The target is ADP-ribose pyrophosphatase from Pseudomonadota.

Target sequence: MSDEQDDSPTFHADDVEMKATEIAHKGYFRLDRHWLRHKRYDGGWTEPFQREVFERGHAVAVLPYDPVRDQVVLIDQFRIGAYTAFQQLDWFGDNPSPWLAEIVAGIVEPGETPEQVATREIVEEIGIEAREIRKIRTYLATPGGSSESLIIYAARVDAAGAGGVHGLSHEHEDIRAYAVPATEAIAMIDNGRMINATAIIALEWLRNNREALRADWL

Starting minibinder sequence: NKEAEDALKEIVDYLSEQLAILYANGGSEEEIQAVKDEWIYVLSLAFKKHGIEEYFPAFVEWVFQ

The predicted pose of the binder on its target:
Amino acid sequence: MSDEQDDSPTFHADDVEMKATEIAHKGYFRLDRHWLRHKRYDGGWTEPFQREVFERGHAVAVLPYDPVRDQVVLIDQFRIGAYTAFQQLDWFGDNPSPWLAEIVAGIVEPGETPEQVATREIVEEIGIEAREIRKIRTYLATPGGSSESLIIYAARVDAAGAGGVHGLSHEHEDIRAYAVPATEAIAMIDNGRMINATAIIALEWLRNNREALRADWL
Amino acid sequence: NKEAEDALKEIVDYLSEQLAILYANGGSEEEIQAVKDEWIYVLSLAFKKHGIEEYFPAFVEWVFQ
Repeated sequence: MSDEQDDSPTFHADDVEMKATEIAHKGYFRLDRHWLRHKRYDGGWTEPFQREVFERGHAVAVLPYDPVRDQVVLIDQFRIGAYTAFQQLDWFGDNPSPWLAEIVAGIVEPGETPEQVATREIVEEIGIEAREIRKIRTYLATPGGSSESLIIYAARVDAAGAGGVHGLSHEHEDIRAYAVPATEAIAMIDNGRMINATAIIALEWLRNNREALRADWL
Repeated sequence: NKEAEDALKEIVDYLSEQLAILYANGGSEEEIQAVKDEWIYVLSLAFKKHGIEEYFPAFVEWVFQ
């Protein structure tokens, strides 16, 4: 019986009624306050209620992979969100660093396609060009409170050119790039060194698809 | 064809350099064999990708004779 079930969602966007929206705060980021109701699984509609949504844009991330060398390029940079989380929690060990190991990522600007962002950000953050790219995931970062969405690509690169310090100094960006064997990067998930969600998703995909990707790209 | 030649050259150049580094640094027989095995594996993928896998056994024999 259940193995024949359509797993489509019960409700869709038309089952939500947005009554009003106001800006609760607007700084570098924006906090919107929505007044809404939606259909209930046990019938009818909710009473109207408020929800706050954090608007910080949408991003593209890129896992640079060299199929010849079997290497990925990672970056390290300071993340204020990690710093503040570590002040609140001890889940990450005794003295965690808020300079996180990550993959290339950047915000989509008006008028850009995701592919344009992927191509641009690789050059900006690791100083090399993608030879080709392949979409691997689309996901929501924290849908309980933010609209931020991400697309992850894998990008074929020549990792021999990767390295050094990058980023836009007038934006206070200080990004260190480095190539590592793909197996070592994947092992960082397992030993807890990789704690950036986007990088974990990308490297788990690589763990499962590396052989096929090498066959496609060599 | 030219595309296949360029791809194979990139692979051969990299892996030959890795072998040279191992020899220069006194790499063990096991380390050297691992690089050769990776070389053979990676090249087999490239030969298949470019539709020339029928030439791969002869190429390997020529390189490692």

All structures and effects described here are computed predictions rather than measurements, and real binding may differ.

The first design applies Ser16→Gly/Gly27→Ala/Tyr41→Lys/Val42→Ala to the starting binder. Ser16 and Gly27 make no stable contact with the target, while on the second helix Tyr41 grazes target Glu211 and Arg214, and Val42 rests against target Leu218. The design is predicted to bind more weakly and has no reliable pose. Less hydrophobic packing at position 42 or a helix-destabilizing glycine at 16 could be responsible, but the mutations cannot be separated.

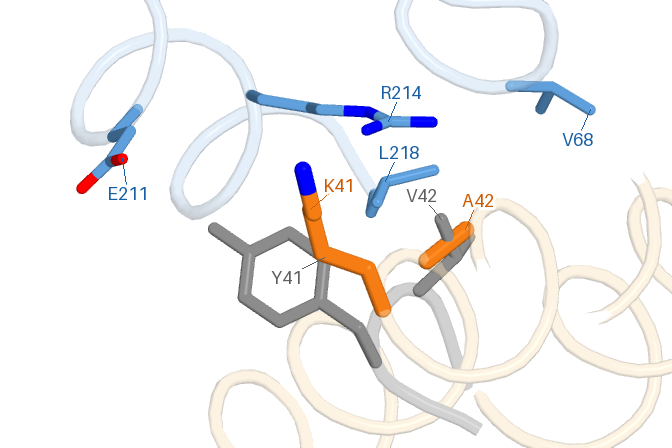
Val42→Ala and Tyr41→Lys with target Val68, Glu211, Arg214 and Leu218, showing old side chains in gray, new ones in orange and target residues in blue. Only one of the repeated predictions is pictured each time, with dashes for its possible hydrogen bonds; a bond that most other predictions lack is treated as absent in the text.

His50→Arg, also made in the starting binder, replaces a second-helix residue that only brushes target Leu218. It is predicted to improve binding and gives the best design so far. Arg50 hydrogen-bonds to the backbone of target Ala215, Asp216 and Leu218, probably because its long, positive side chain reaches the carbonyls exposed where the target's last helix ends. Other binder contacts rearrange: Trp39 now packs against target Val68 and Leu218, and Tyr41 hydrogen-bonds to target Glu211.

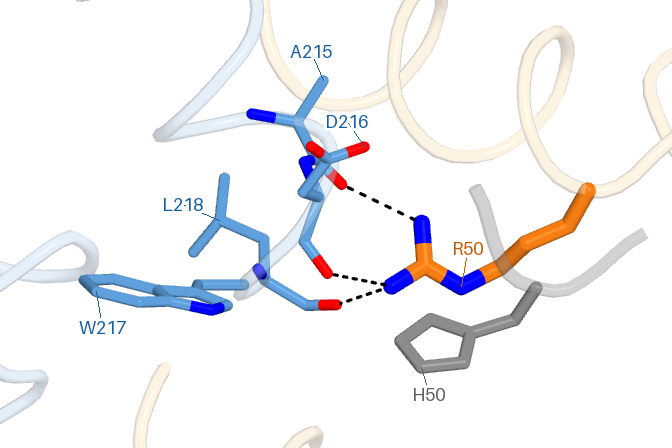
His50→Arg with target Ala215, Asp216, Trp217 and Leu218, the old binder superimposed on the new pose.

Lys2→Glu/Glu5→Tyr/Val35→Leu/Asp37→Glu changes binder residues that have no lasting contact with the target. The resulting design is predicted to bind more weakly and is set aside. The new side chains also stay off the target, but the pose shifts, and binder Trp39 leaves target Val68 and Leu218. The effect appears indirect and cannot be assigned to one mutation.

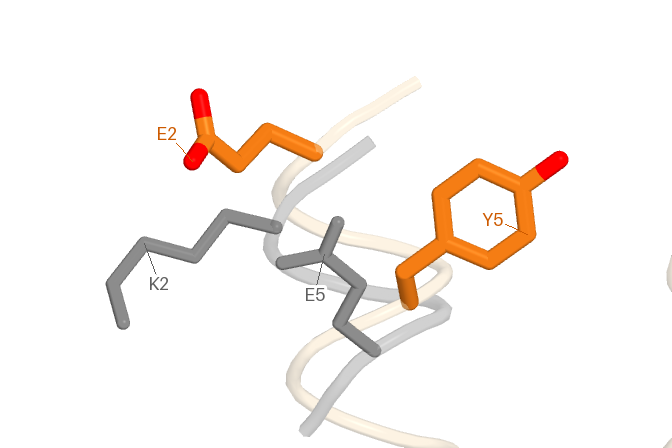
Lys2→Glu and Glu5→Tyr, with no target residue near enough to be drawn.

Ala7→Leu enlarges a first-helix residue that does not reach the target. The mutation is predicted to improve binding and is carried forward with Arg50. Leu7 packs against target Leu218, as does binder Ala46, although binder Glu10 loses its contact with target Val68. The longer aliphatic side chain probably helps enclose Leu218 between the binder's helices.

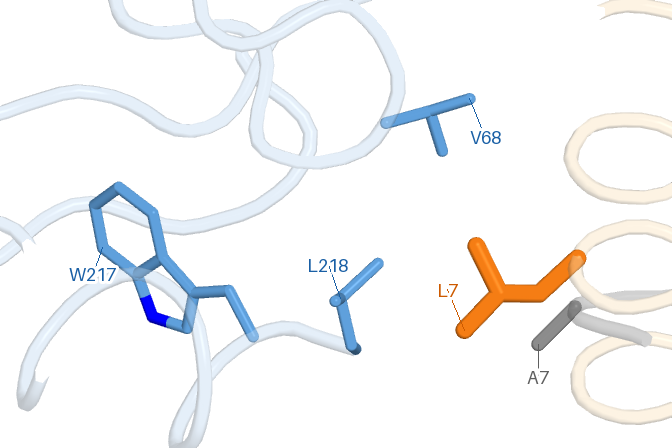
Ala7→Leu with target Val68, Trp217 and Leu218.

The next design carries Gly27→Ala/Trp39→Phe/Tyr41→His/Arg50→His. In the best design so far, loop residue Gly27 makes no contact, Trp39 lies against target Val68, Tyr41 packs and hydrogen-bonds with target Glu211, and Arg50 bonds to the target backbone. This combination is predicted to bind much more weakly and is discarded. His41 keeps a hydrogen bond to Glu211, but Phe39 makes no contact and His50 only skims Leu218. Undoing the favorable arginine mutation probably contributes, though the other changes may share the cost.

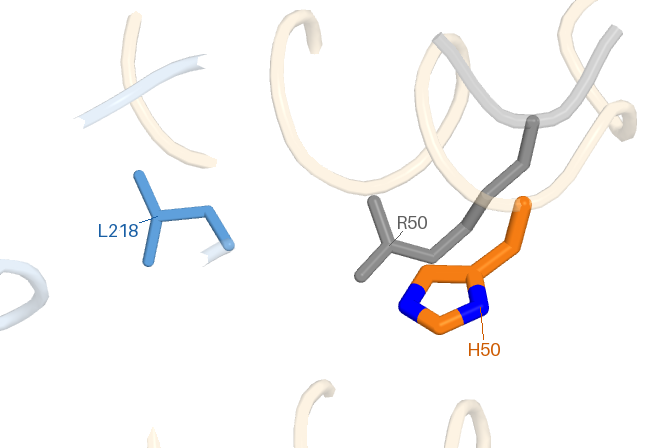
Arg50→His with target Leu218, the old binder superimposed on the new pose.

Leu45→Ser alters a second-helix residue that currently packs against target Glu211. The change is predicted to impair binding severely, so Leu45 stays. Ser45 has no stable contact, which suggests that a small polar side chain cannot cover this face of the target's last helix.

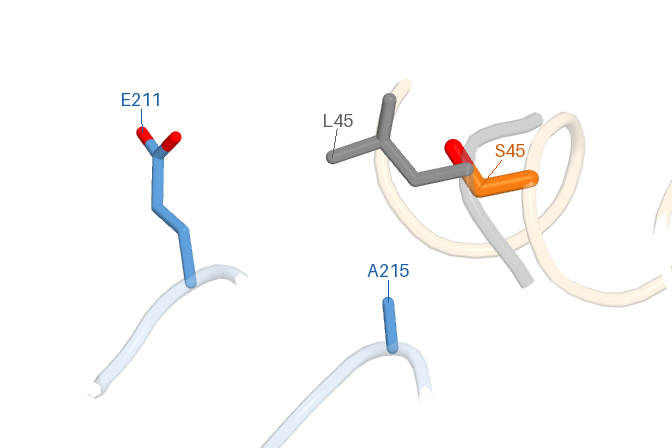
Leu45→Ser with target Glu211 and Ala215.

Trp39→Phe is next made alone, replacing the indole that rests on target Val68. It is predicted to impair binding and is not adopted. Phe39 falls short of the target, and binder Ile11, Tyr41 and Val42 lose packing against target Leu218, Glu211 and Arg214, respectively. A salt bridge forms between binder Glu17 and target Arg69, but binder Glu10 approaches the like-charged target Asp66. In this setting, the larger ring seems to support the surrounding contacts.

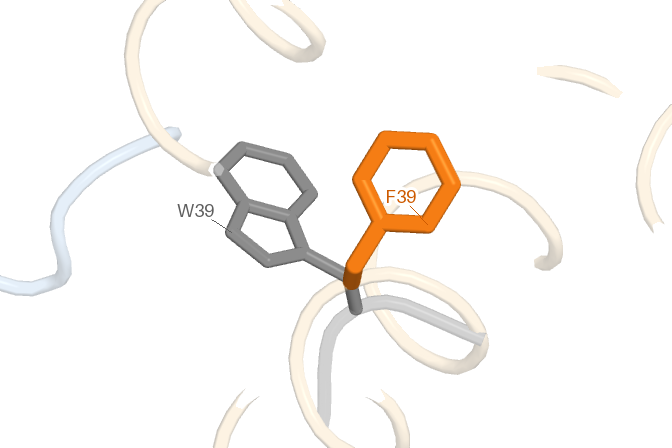
Trp39→Phe, the old binder superimposed on the new pose, with no target residue within drawing range.

Tyr41→Asn exchanges the binder side chain that packs and hydrogen-bonds with target Glu211. With asparagine, the design is predicted to bind more weakly, and the tyrosine is retained. Asn41 makes no lasting contact. Although it can donate hydrogen bonds, it probably lacks both the reach and the packing surface of the aromatic ring.

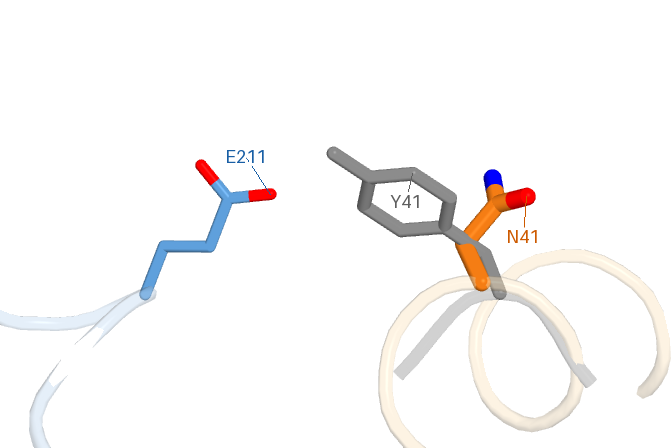
Tyr41→Asn with target Glu211.

Trp39→Gln places a flexible amide at the binder position that contacts target Val68. This design is predicted to bind much more weakly and is dropped. It has no dependable pose from which to read contacts. The greater loss than with phenylalanine suggests that position 39 needs hydrophobic bulk, perhaps partly to hold the binder's helices together.

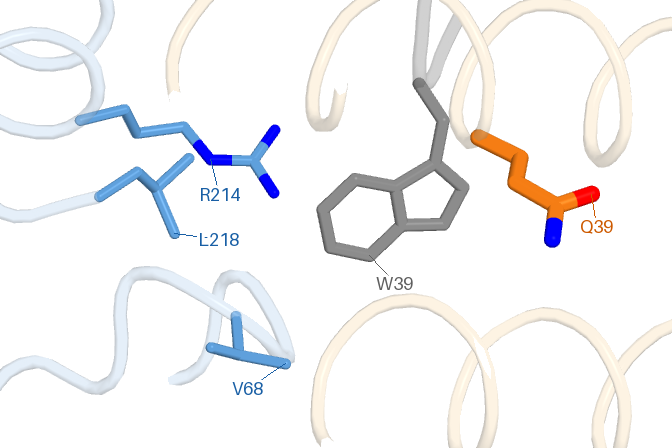
Trp39→Gln with target Val68, Arg214 and Leu218.

Asp37→Asn removes a negative charge from a second-helix residue that does not engage the target. Predicted binding is essentially unchanged, and the best design so far keeps Asp37. Asn37 likewise makes no contact, so this charge appears to matter little.

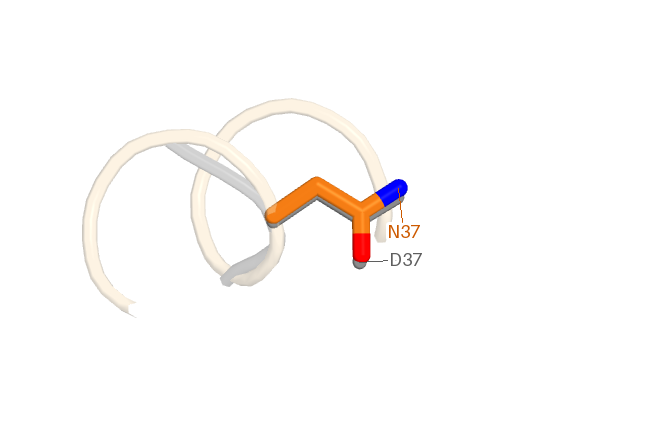
Asp37→Asn, with no target residue close enough to appear.

Glu3→Trp introduces a large aromatic side chain near the binder's N terminus, where the glutamate has no steady partner on the target. It is predicted to impair binding greatly and is not kept. Trp3 packs against target Leu218, but binder Ile11 and Ala46 lose their contacts with that residue. The indole may draw Leu218 out of its place between the helices, so that the new contact costs more than it adds.

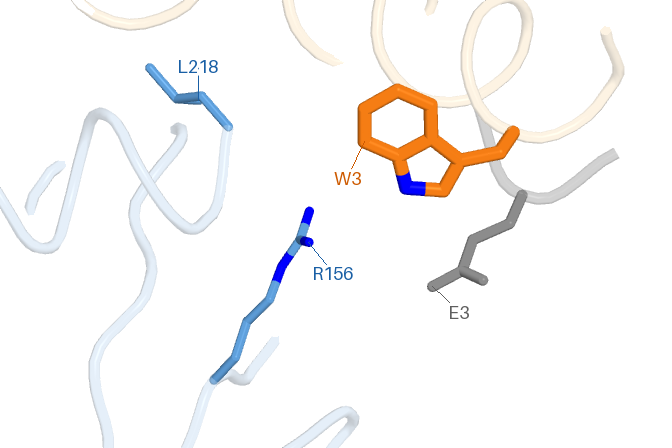
Glu3→Trp with target Arg156 and Leu218.

Leu15→Phe/Trp39→Phe/Phe56→Leu/Pro57→Glu spans the binder's three helices. Of the original residues, only Trp39 contacts the target, at Val68. The design is predicted to bind more tightly and becomes the best design so far, with all four mutations carried forward. Phe15 lightly touches Val68, while the other new side chains make no contact. The pose shifts: binder Glu10 packs against Val68 and binder Leu45 against target Arg214, whereas binder Tyr41 gives up its hydrogen bond and packing with target Glu211.

Because Trp39→Phe alone is unfavorable, the accompanying mutations evidently change its context. Phe15 might replace bulk lost at position 39, and removing Pro57 might steady the third helix, but neither explanation is tested separately.

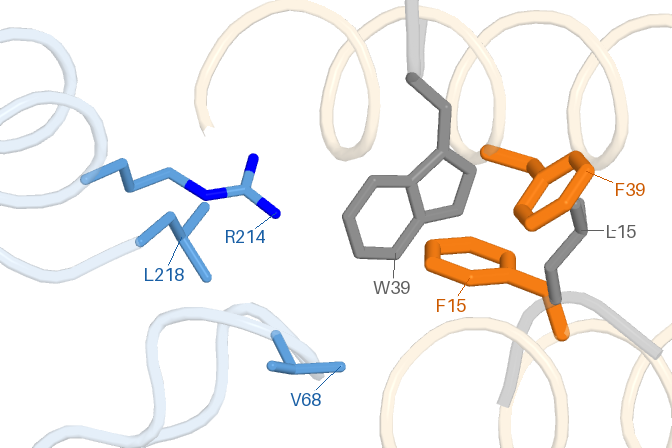
Trp39→Phe and Leu15→Phe with target Val68, Arg214 and Leu218.

Tyr14→Gln replaces a first-helix ring that lies across Val68 and Arg69 in a target loop. The design is predicted to bind far more weakly, and Tyr14 remains. Gln14 still touches Arg69 but misses Val68, and binder Glu10 loses its contact with Val68 too. A broad aromatic face probably covers the valine and the arginine side chain together in a way that a narrow amide cannot.

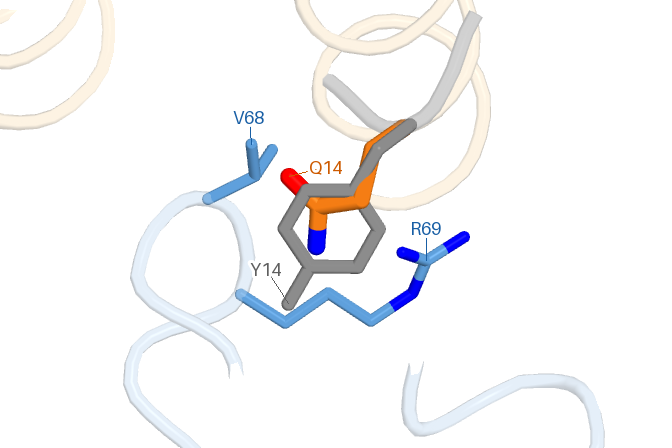
Tyr14→Gln with target Val68 and Arg69.

Tyr41→Ala truncates a binder residue that now only grazes target Glu211 and Arg214. Removing the ring is predicted to impair binding, so the mutation is left out. Ala41 makes no contact, and neighboring Leu45 loses its packing against Arg214. Together with the asparagine result, this suggests that the ring's bulk is useful even without a hydrogen bond, possibly by positioning nearby side chains.

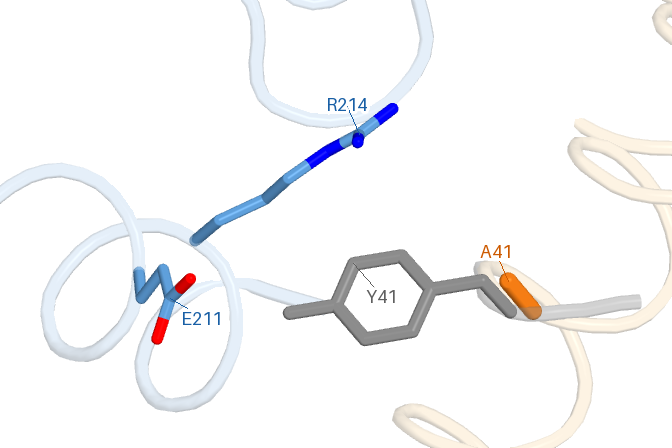
Tyr41→Ala with target Glu211 and Arg214.

Glu38→Trp changes a second-helix residue that forms a salt bridge with target Arg214 while lying near the like-charged target Asp70. The design is predicted to bind much more weakly and is set aside. Trp38 packs against target Arg69 instead. Neither this contact nor relief of the repulsion appears to repay the lost salt bridge, and the bulky ring may also fit poorly in such charged surroundings.

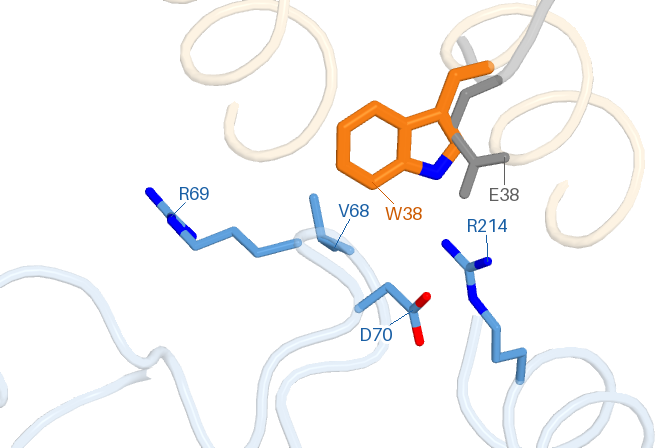
Glu38→Trp with target Val68, Arg69, Asp70 and Arg214.

Leu45→Tyr enlarges a binder side chain that now packs against target Arg214, Ala215 and Leu218. The mutation is predicted to impair binding and is not retained. Tyr45 keeps the contacts with Ala215 and Leu218 but loses Arg214. Given the heavier loss with serine, the site seems to need a substantial hydrophobic side chain, with branched leucine fitting better than a flat ring.

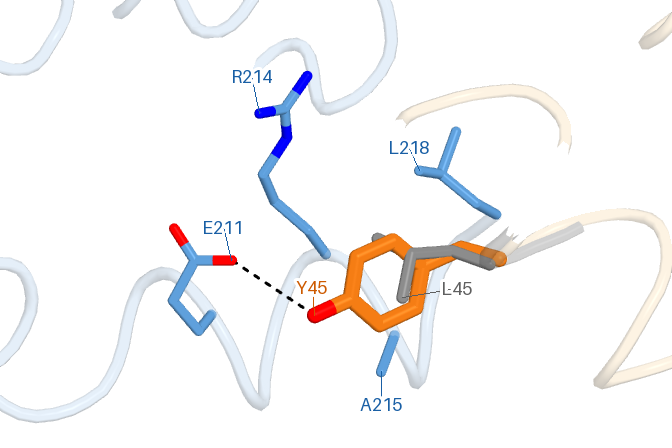
Leu45→Tyr with target Glu211, Arg214, Ala215 and Leu218.

The best design overall carries Ala7→Leu/Leu15→Phe/Trp39→Phe/His50→Arg/Phe56→Leu/Pro57→Glu. It has a confidently modelled interface and is predicted to bind much more tightly than the starting binder.

Final sequence: NKEAEDLLKEIVDYFSEQLAILYANGGSEEEIQAVKDEFIYVLSLAFKKRGIEEYLEAFVEWVFQ

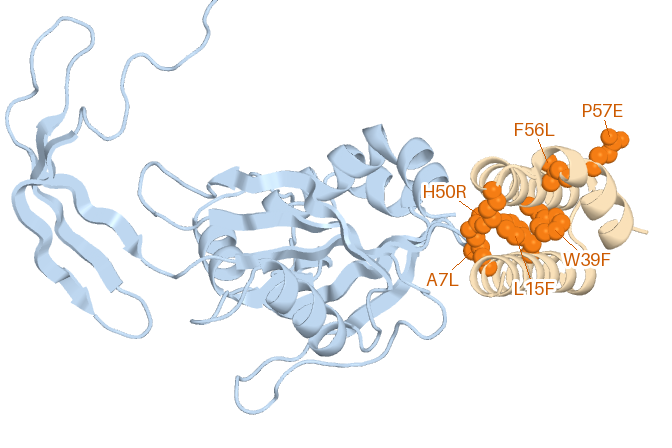
The final complex, with the target in pale blue, the binder in pale orange and side chains that differ from the start as orange spheres.

For this target, the predictions favor a binder that surrounds target Leu218 with aliphatic side chains, here Leu7, Val42, Leu45 and Ala46, with Leu45 also covering target Arg214 and Ala215. Long, positive side chains, Lys49 and Arg50, suit the exposed backbone at the end of the target chain. The target's Val68–Arg69 loop favors an aromatic ring at binder position 14, flanked by Ile11. Acidic binder residues pair with target arginines, Glu38 with Arg214 and Glu10 with Arg69 and Arg131, although both also lie near target aspartates.

The predictions further favor keeping tyrosine at binder position 41 and a hydrophobic aromatic at 39, where phenylalanine is favored only alongside other mutations. They disfavor glutamine at 14 or 39, small side chains at 41, either serine or tyrosine at 45, and tryptophan at 3 or 38, where it gains a contact at the expense of existing ones.